Engineer: An asparagine sits in a loop at this site, just past a proline and close to a helix bearing two tyrosines. The target is a CRISPR-associated protein from the Bacteroidota/Chlorobiota group, possibly just one domain of it, and the binder is a nanobody.

Target sequence: MLINFSNHLVKDWSDAQLEDARKIYKKLHDIPFPNVDPNADTEDILKLSEQYSSYISKLILKSEDKKNAVHVMGEHSLIFAVVSLLQKNDITCIVSTTERNSEINGNEKISKFNFVRFREYPKNV

Starting nanobody: QVQLVESGGGLVQVGGSLRLSCVVSGSTDIPFQWGWYRQAPGKRREMVADIYLFGFTMYAGSVKGRFTISRDNAKKTSYLQMNNVKPEDTGVYYCRLLSGGRYWGQGTQVTVSS

A model of the two together, with the target as the first chain:
Amino acid sequence: MLINFSNHLVKDWSDAQLEDARKIYKKLHDIPFPNVDPNADTEDILKLSEQYSSYISKLILKSEDKKNAVHVMGEHSLIFAVVSLLQKNDITCIVSTTERNSEINGNEKISKFNFVRFREYPKNV
Amino acid sequence: QVQLVESGGGLVQVGGSLRLSCVVSGSTDIPFQWGWYRQAPGKRREMVADIYLFGFTMYAGSVKGRFTISRDNAKKTSYLQMNNVKPEDTGVYYCRLLSGGRYWGQGTQVTVSS
């Protein structure tokens, strides 16, 4: 099972991203990444990270699938805390990489971000 | 069609109390996060309170200790209890929902009179 803990729900993934995920994982499950108050302090982020990591860990532990991971993208400080807690429980965390393609349309510059691959978050750093 | 409907706005005296409600209809997705925001005339919309899936809450410093956000998952509803209201609490209050998408309510007016 792949848990998508990100701001970009599976229904909005490109065909390439969907295809790459389905080669490895039997189930795709969205948990939308929360909106984090920019005025929140570090203790608030830690408490929030503990709750989300506990919930996600329970879902992974109940999975009967042989391959399980958590796709994590969102606010940087919450990512760091959640990935750190999940990895302490030997849960694989991955991220999507993108490349920026810029186009000029008249006087406007338009940037598009295209999925390239999944990458595992480094462990034991 | 997902819809958020706020209710409970109106006139309230300084030091009084008011309870706002926001209900979602047309969605079967889990309400992962509710937020309440407000906008006073000539000001930017500001966060008032958030409640997360597990009941963890965050508040703006200006309302902490006076306002309480809550959720009822069975009713797909969020509440904002406003106690000891001040003139600066006057504004349009909006609910926000993170579920299968990101949704805003239409807003409800709160006016604090002396």

Analyst: That asparagine is target N35, with both chains numbered sequentially rather than by an antibody scheme. The binder's CDR1 lies against target I31 to N35, its CDR2 reaches the helix spanning D44 to Y55, and its CDR3 meets P32, P34 and N7. All the structures and outcomes here are model predictions, untested by experiment.

Engineer: The first step is L53I in CDR2, where leucine rests against target Y55. What happens?

Analyst: It is predicted to strengthen binding, and becomes the reference, our best design so far. Isoleucine touches target Y52 as well as Y55, so branching nearer the backbone probably suits this aromatic pair.

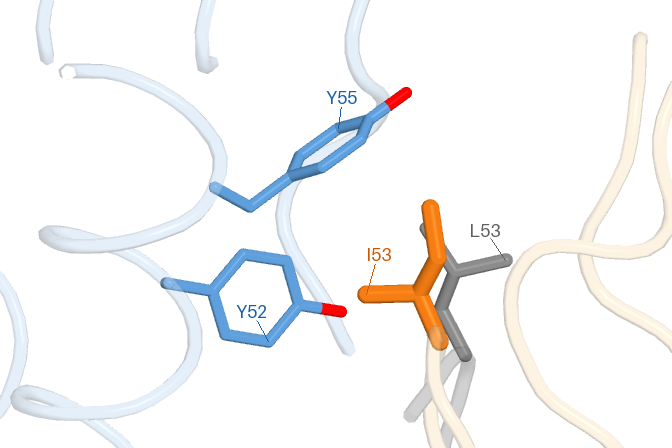
L53I beside target Y52 and Y55, with the old side chain gray, the new one orange and target residues blue. Here and below, any dashes link polar atoms that lie close in one sampled model; only those that persist from model to model count as bonds in the text.

Engineer: In CDR1, F32 packs against target I31 and P32. What about F32L?

Analyst: The modelled interface deteriorates sharply. Leucine keeps I31 and reaches target Y55 and Y52, but leaves P32, while binder R102 loses its hydrogen bonds. A flat ring may cover this patch better.

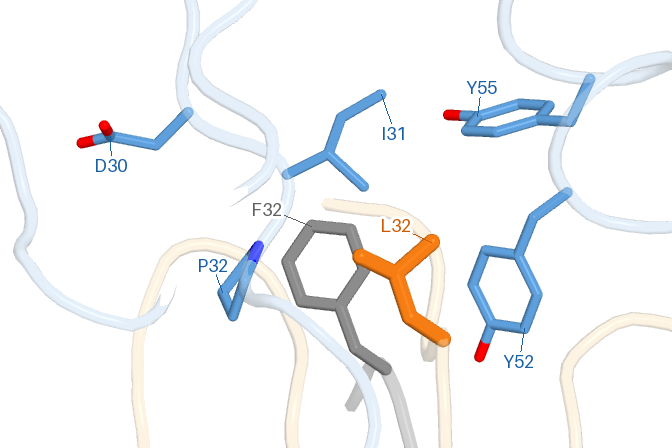
F32L with target I31, P32, Y52 and Y55.

Engineer: Binder Y52, in CDR2, touches target P34, L48 and Y52 and hydrogen-bonds to the N35 backbone. How does Y52D fare?

Analyst: Predicted binding weakens greatly, and no reliable pose emerges. A short, charged aspartate probably cannot fill the largely nonpolar space between loop and helix.

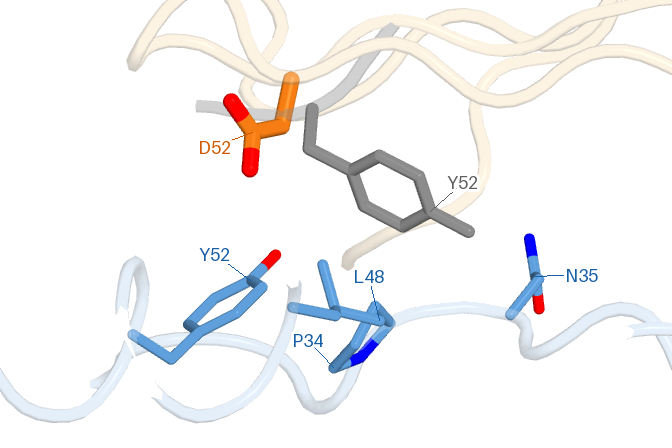
Y52D laid onto the earlier design's pose, near target P34, N35, L48 and Y52.

Engineer: Next is R96A in CDR3. The arginine lies against target N35 and hydrogen-bonds to it.

Analyst: That is predicted to weaken binding. Alanine makes no lasting target contact, presumably for lack of reach. New hydrogen bonds from binder S99 to the target backbone do not compensate.

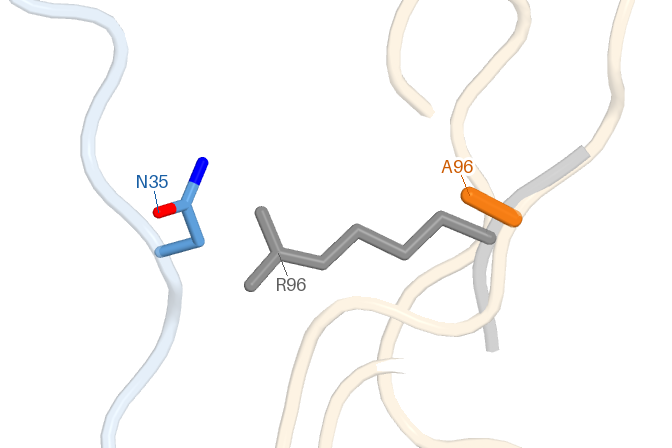
R96A near target N35.

Engineer: What about I53V/R102L? The isoleucine touches target Y52 and Y55, and the CDR3 arginine hydrogen-bonds to target N7 and N35.

Analyst: The modelled interface deteriorates badly. Neither new residue holds a steady contact. Valine is shorter and leucine's side chain cannot hydrogen-bond, but this step alone cannot apportion the loss.

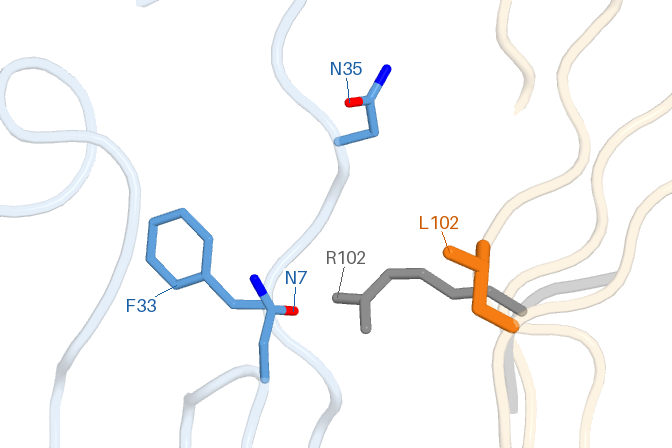
R102L with target N7, F33 and N35.

Engineer: Then comes F56V/L98G. In CDR2, F56 meets target K47, L48 and Q51, while L98 in CDR3 covers target P32.

Analyst: Together they are predicted to weaken binding severely, leaving the binder without a dependable placement. Both remove nonpolar bulk, which may be the cause, though their effects cannot be separated.

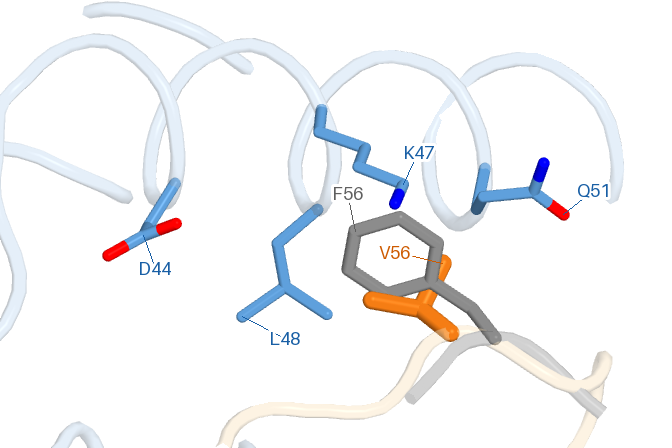
F56V with target D44, K47, L48 and Q51.

Engineer: What does R96T do to the arginine's packing and hydrogen bond with target N35?

Analyst: The modelled interface deteriorates. Threonine has no steady partner, and binder Q33 also loses its hold on target P34 and N35. Like alanine, it seems too short, despite its hydroxyl.

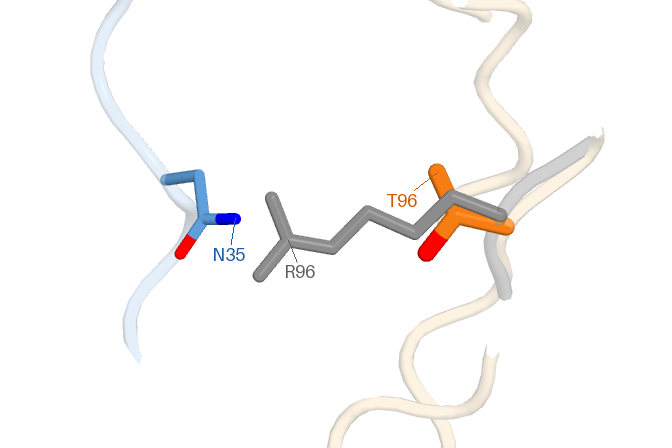
R96T near target N35.

Engineer: G100, in CDR3, only grazes target L9 and K11. And G100D?

Analyst: Predicted binding is essentially unchanged, so the reference stays. Aspartate forms a salt bridge and a backbone hydrogen bond with K11. At the rim, these may barely repay the cost of displacing water.

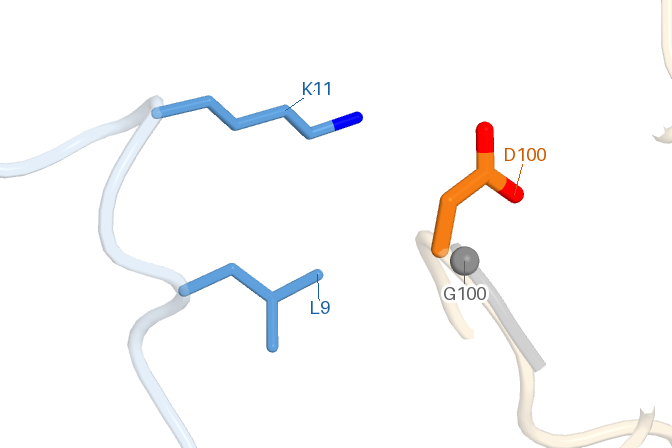
G100D near target L9 and K11.

Engineer: In CDR1, Q33 lies along target P34 and N35 and hydrogen-bonds to the N35 backbone. What follows from Q33H?

Analyst: The modelled interface deteriorates drastically, with no trustworthy pose. Histidine can hydrogen-bond too, but its rigid ring probably cannot reproduce the fit of glutamine's flexible amide.

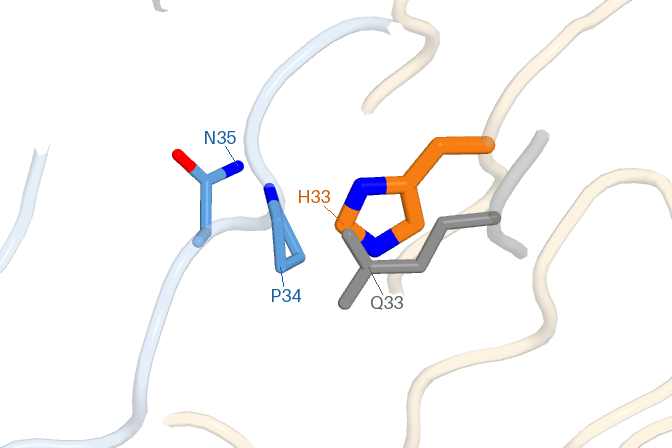
Q33H with target P34 and N35.

Engineer: Now R102L by itself, replacing the arginine that bonds to target N7 and N35?

Analyst: It is predicted to weaken binding greatly. Leucine finds no stable contact, and binder R96 loses its bond to N35, probably leaving these amides less well partnered. This replacement is enough for a large loss without I53V, whose own effect remains unknown.

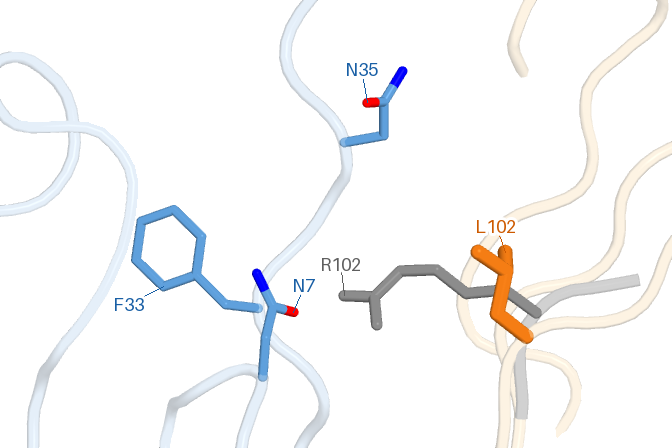
R102L near target N7, F33 and N35.

Engineer: And R102Y, in place of those same bonds to target N7 and N35?

Analyst: Again the modelled interface deteriorates sharply. Tyrosine hydrogen-bonds to N7 and the target's F33 backbone, but not to N35. Hydrogen bonding alone is apparently insufficient, and arginine's flexibility or charge may matter.

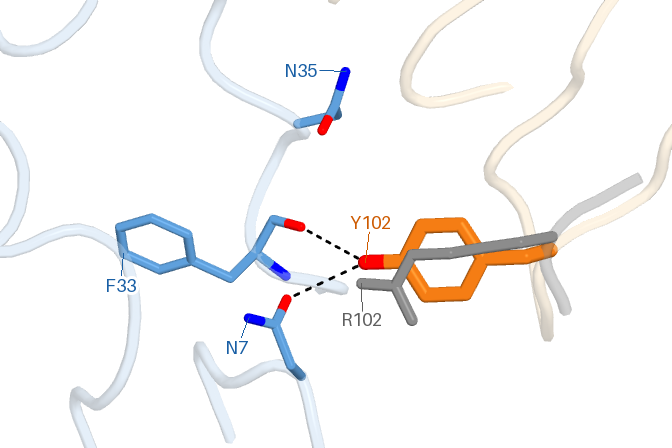
R102Y with target N7, F33 and N35.

Engineer: Next is F54L/G100L. In CDR2, F54 rests on target Y55, while G100 hardly reaches target L9 and K11.

Analyst: The modelled interface improves, and this pair joins L53I in the reference. L54 packs against Q51 and Y55, with a backbone hydrogen bond to Q51, and L100 covers target P32. Binder Y37 gains a bond to N35 as R96 and R102 lose theirs. Broader nonpolar packing may explain the gain, but neither replacement can be credited alone.

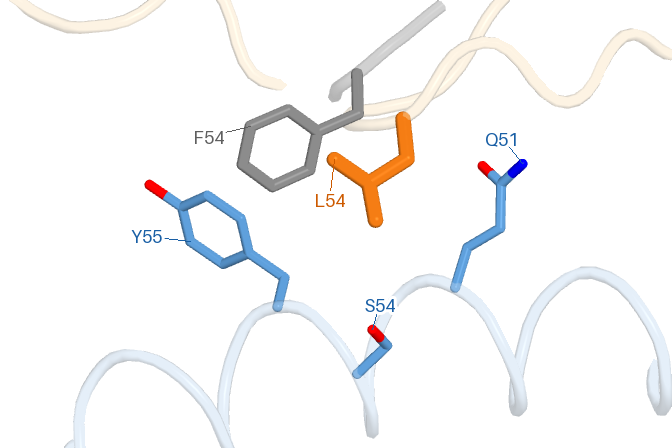
F54L with target Q51, S54 and Y55.

Engineer: With L100 now on target P32, what does L100M do?

Analyst: Predicted binding holds about level, and leucine stays. Methionine keeps P32 and extends to target D30, suggesting that either nonpolar chain covers the proline adequately.

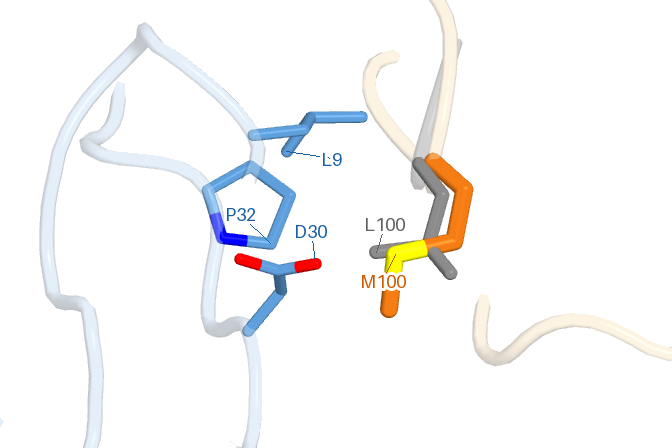
L100M near target L9, D30 and P32.

Engineer: L98 now packs against target P32 and P34. What about L98Y?

Analyst: The modelled interface neither improves nor deteriorates appreciably. Tyrosine trades the prolines for packing and a hydrogen bond at target N35, while binder Y37 and R102 lose their bonds to N35 and N7, respectively. Gains and losses seem to cancel, and L98 remains.

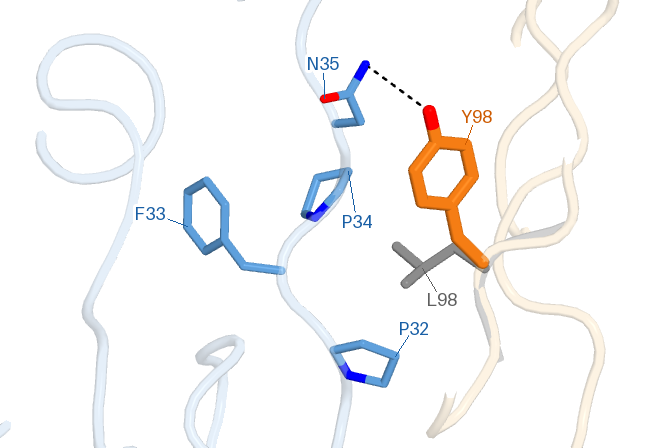
L98Y with target P32, F33, P34 and N35.

Engineer: In this reference, binder F32 spans target I31, P32 and Y55. How does F32V fare?

Analyst: A large weakening of binding is predicted. Valine touches P32 and target Y52, making a backbone hydrogen bond to the latter, but loses I31 and Y55. It looks too small to bridge strand and helix.

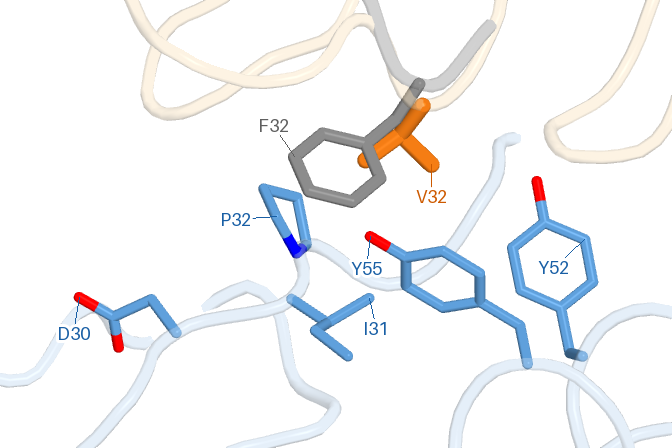
F32V with target I31, P32, Y52 and Y55.

Engineer: Then Y52I, where the binder's tyrosine touches target P34, L48 and Y52 and bonds to the N35 backbone?

Analyst: The modelled interface deteriorates severely, and the pose becomes uncertain. Nonpolar character alone seems inadequate, since isoleucine offers neither the ring nor the hydroxyl.

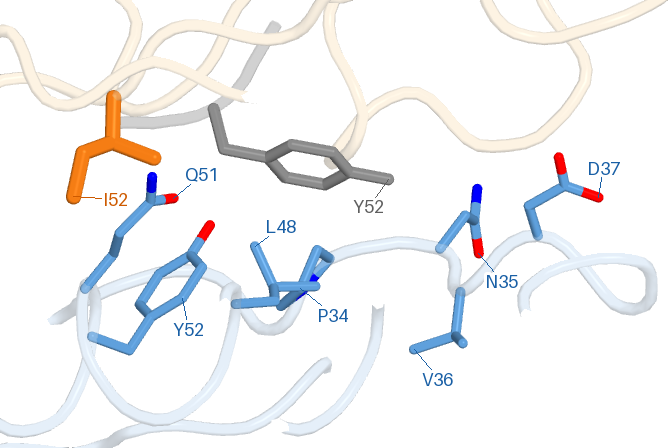
Y52I near target P34, N35, L48 and Y52.

Engineer: F56 lies along target D44, K47, L48 and Q51, with a backbone hydrogen bond to Q51. What does F56Y bring?

Analyst: It is predicted to strengthen binding and enters the reference. Tyrosine keeps the packing on D44 and K47 and the bond to Q51, and adds a hydrogen bond to D44. A hydroxyl meeting that carboxylate probably outweighs the lost L48 contact and the loss of binder L54's bond to Q51.

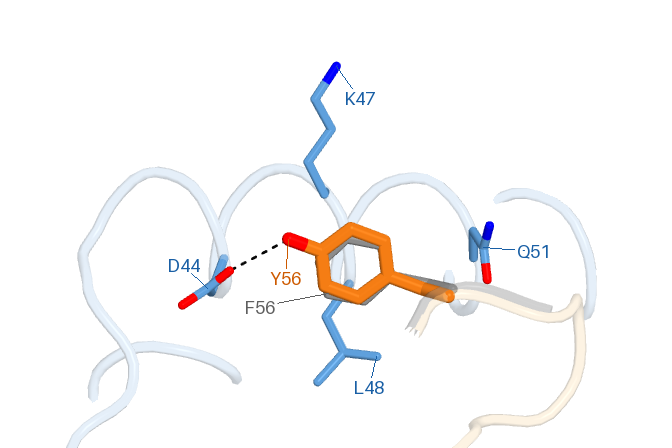
F56Y with target D44, K47, L48 and Q51.

Engineer: What about F32I/R96V? The phenylalanine covers target I31, P32 and Y55, and the arginine rests against target N35.

Analyst: Predicted binding weakens greatly. Isoleucine keeps P32 and makes a backbone bond to target Y52 but loses I31 and Y55, while valine has no persistent contact. Both echo earlier losses with smaller side chains, though their shares are unresolved.

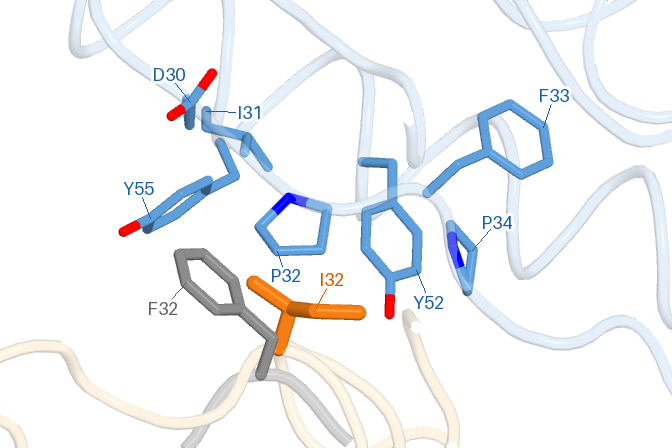
F32I with target I31, P32, Y52 and Y55.

Engineer: And Y52R, replacing the binder tyrosine that meets target P34, L48, Y52 and the N35 backbone?

Analyst: The modelled interface deteriorates steeply, with no credible pose. Arginine has length and hydrogen-bond donors, but it brings charge into nonpolar surroundings. With aspartate and isoleucine also faring poorly, tyrosine's combination of ring and hydroxyl appears important.

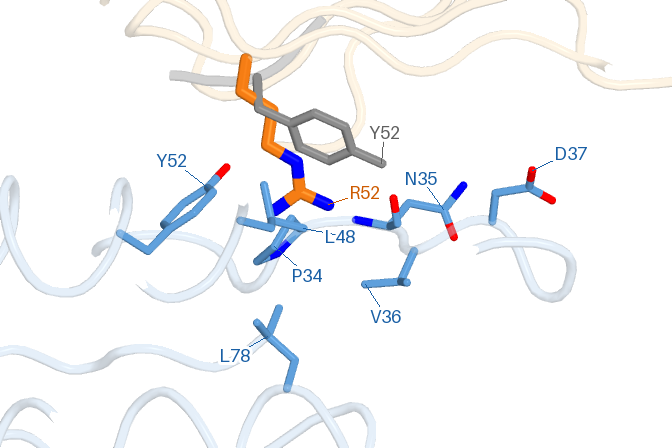
Y52R laid onto the earlier design's pose, near target P34, N35, L48 and Y52.

Engineer: Which design comes out best overall?

Analyst: The one carrying L53I/F54L/F56Y/G100L. Its interface is modelled with confidence, and it is predicted to bind far better than the start.

Final nanobody: QVQLVESGGGLVQVGGSLRLSCVVSGSTDIPFQWGWYRQAPGKRREMVADIYILGYTMYAGSVKGRFTISRDNAKKTSYLQMNNVKPEDTGVYYCRLLSLGRYWGQGTQVTVSS

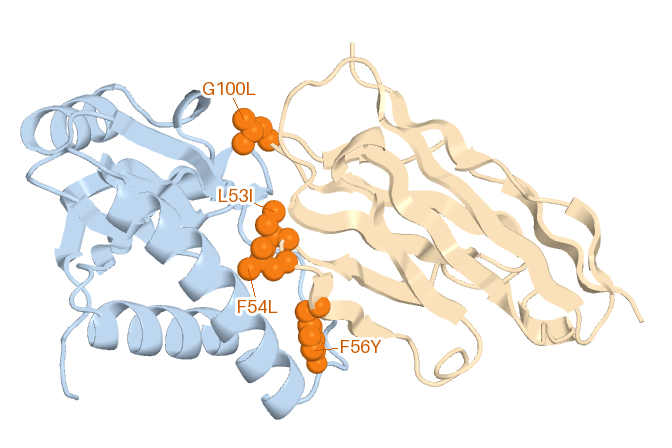
The final complex, with the target pale blue, the binder pale orange and the side chains that differ from the start as orange spheres.

Engineer: So what does this target want from a binder?

Analyst: Around target P34 and N35, the predictions favor binder Q33 and Y52, which both pack there and hydrogen-bond to the N35 backbone. They also favor phenylalanine at binder position 32, bridging target I31, P32 and Y55, and long arginines at 96 and 102, reaching target N35 and N7.

Along the helix, they favor binder I53 against the target's tyrosines and Y56 bonding to target D44. Leucines at binder 54 and 100 are supported as a pair. There is some latitude in CDR3, where tyrosine at 98 or methionine at 100 makes little predicted difference, and a rim salt bridge to target K11 adds nothing clear.

The predictions argue against smaller aliphatic residues at binder 32, short side chains at 96, histidine at 33, leucine or tyrosine at 102, and shrinking 56 and 98 together. At binder 52, acidic, basic and aliphatic replacements all leave the pose uncertain, so they favor keeping the tyrosine.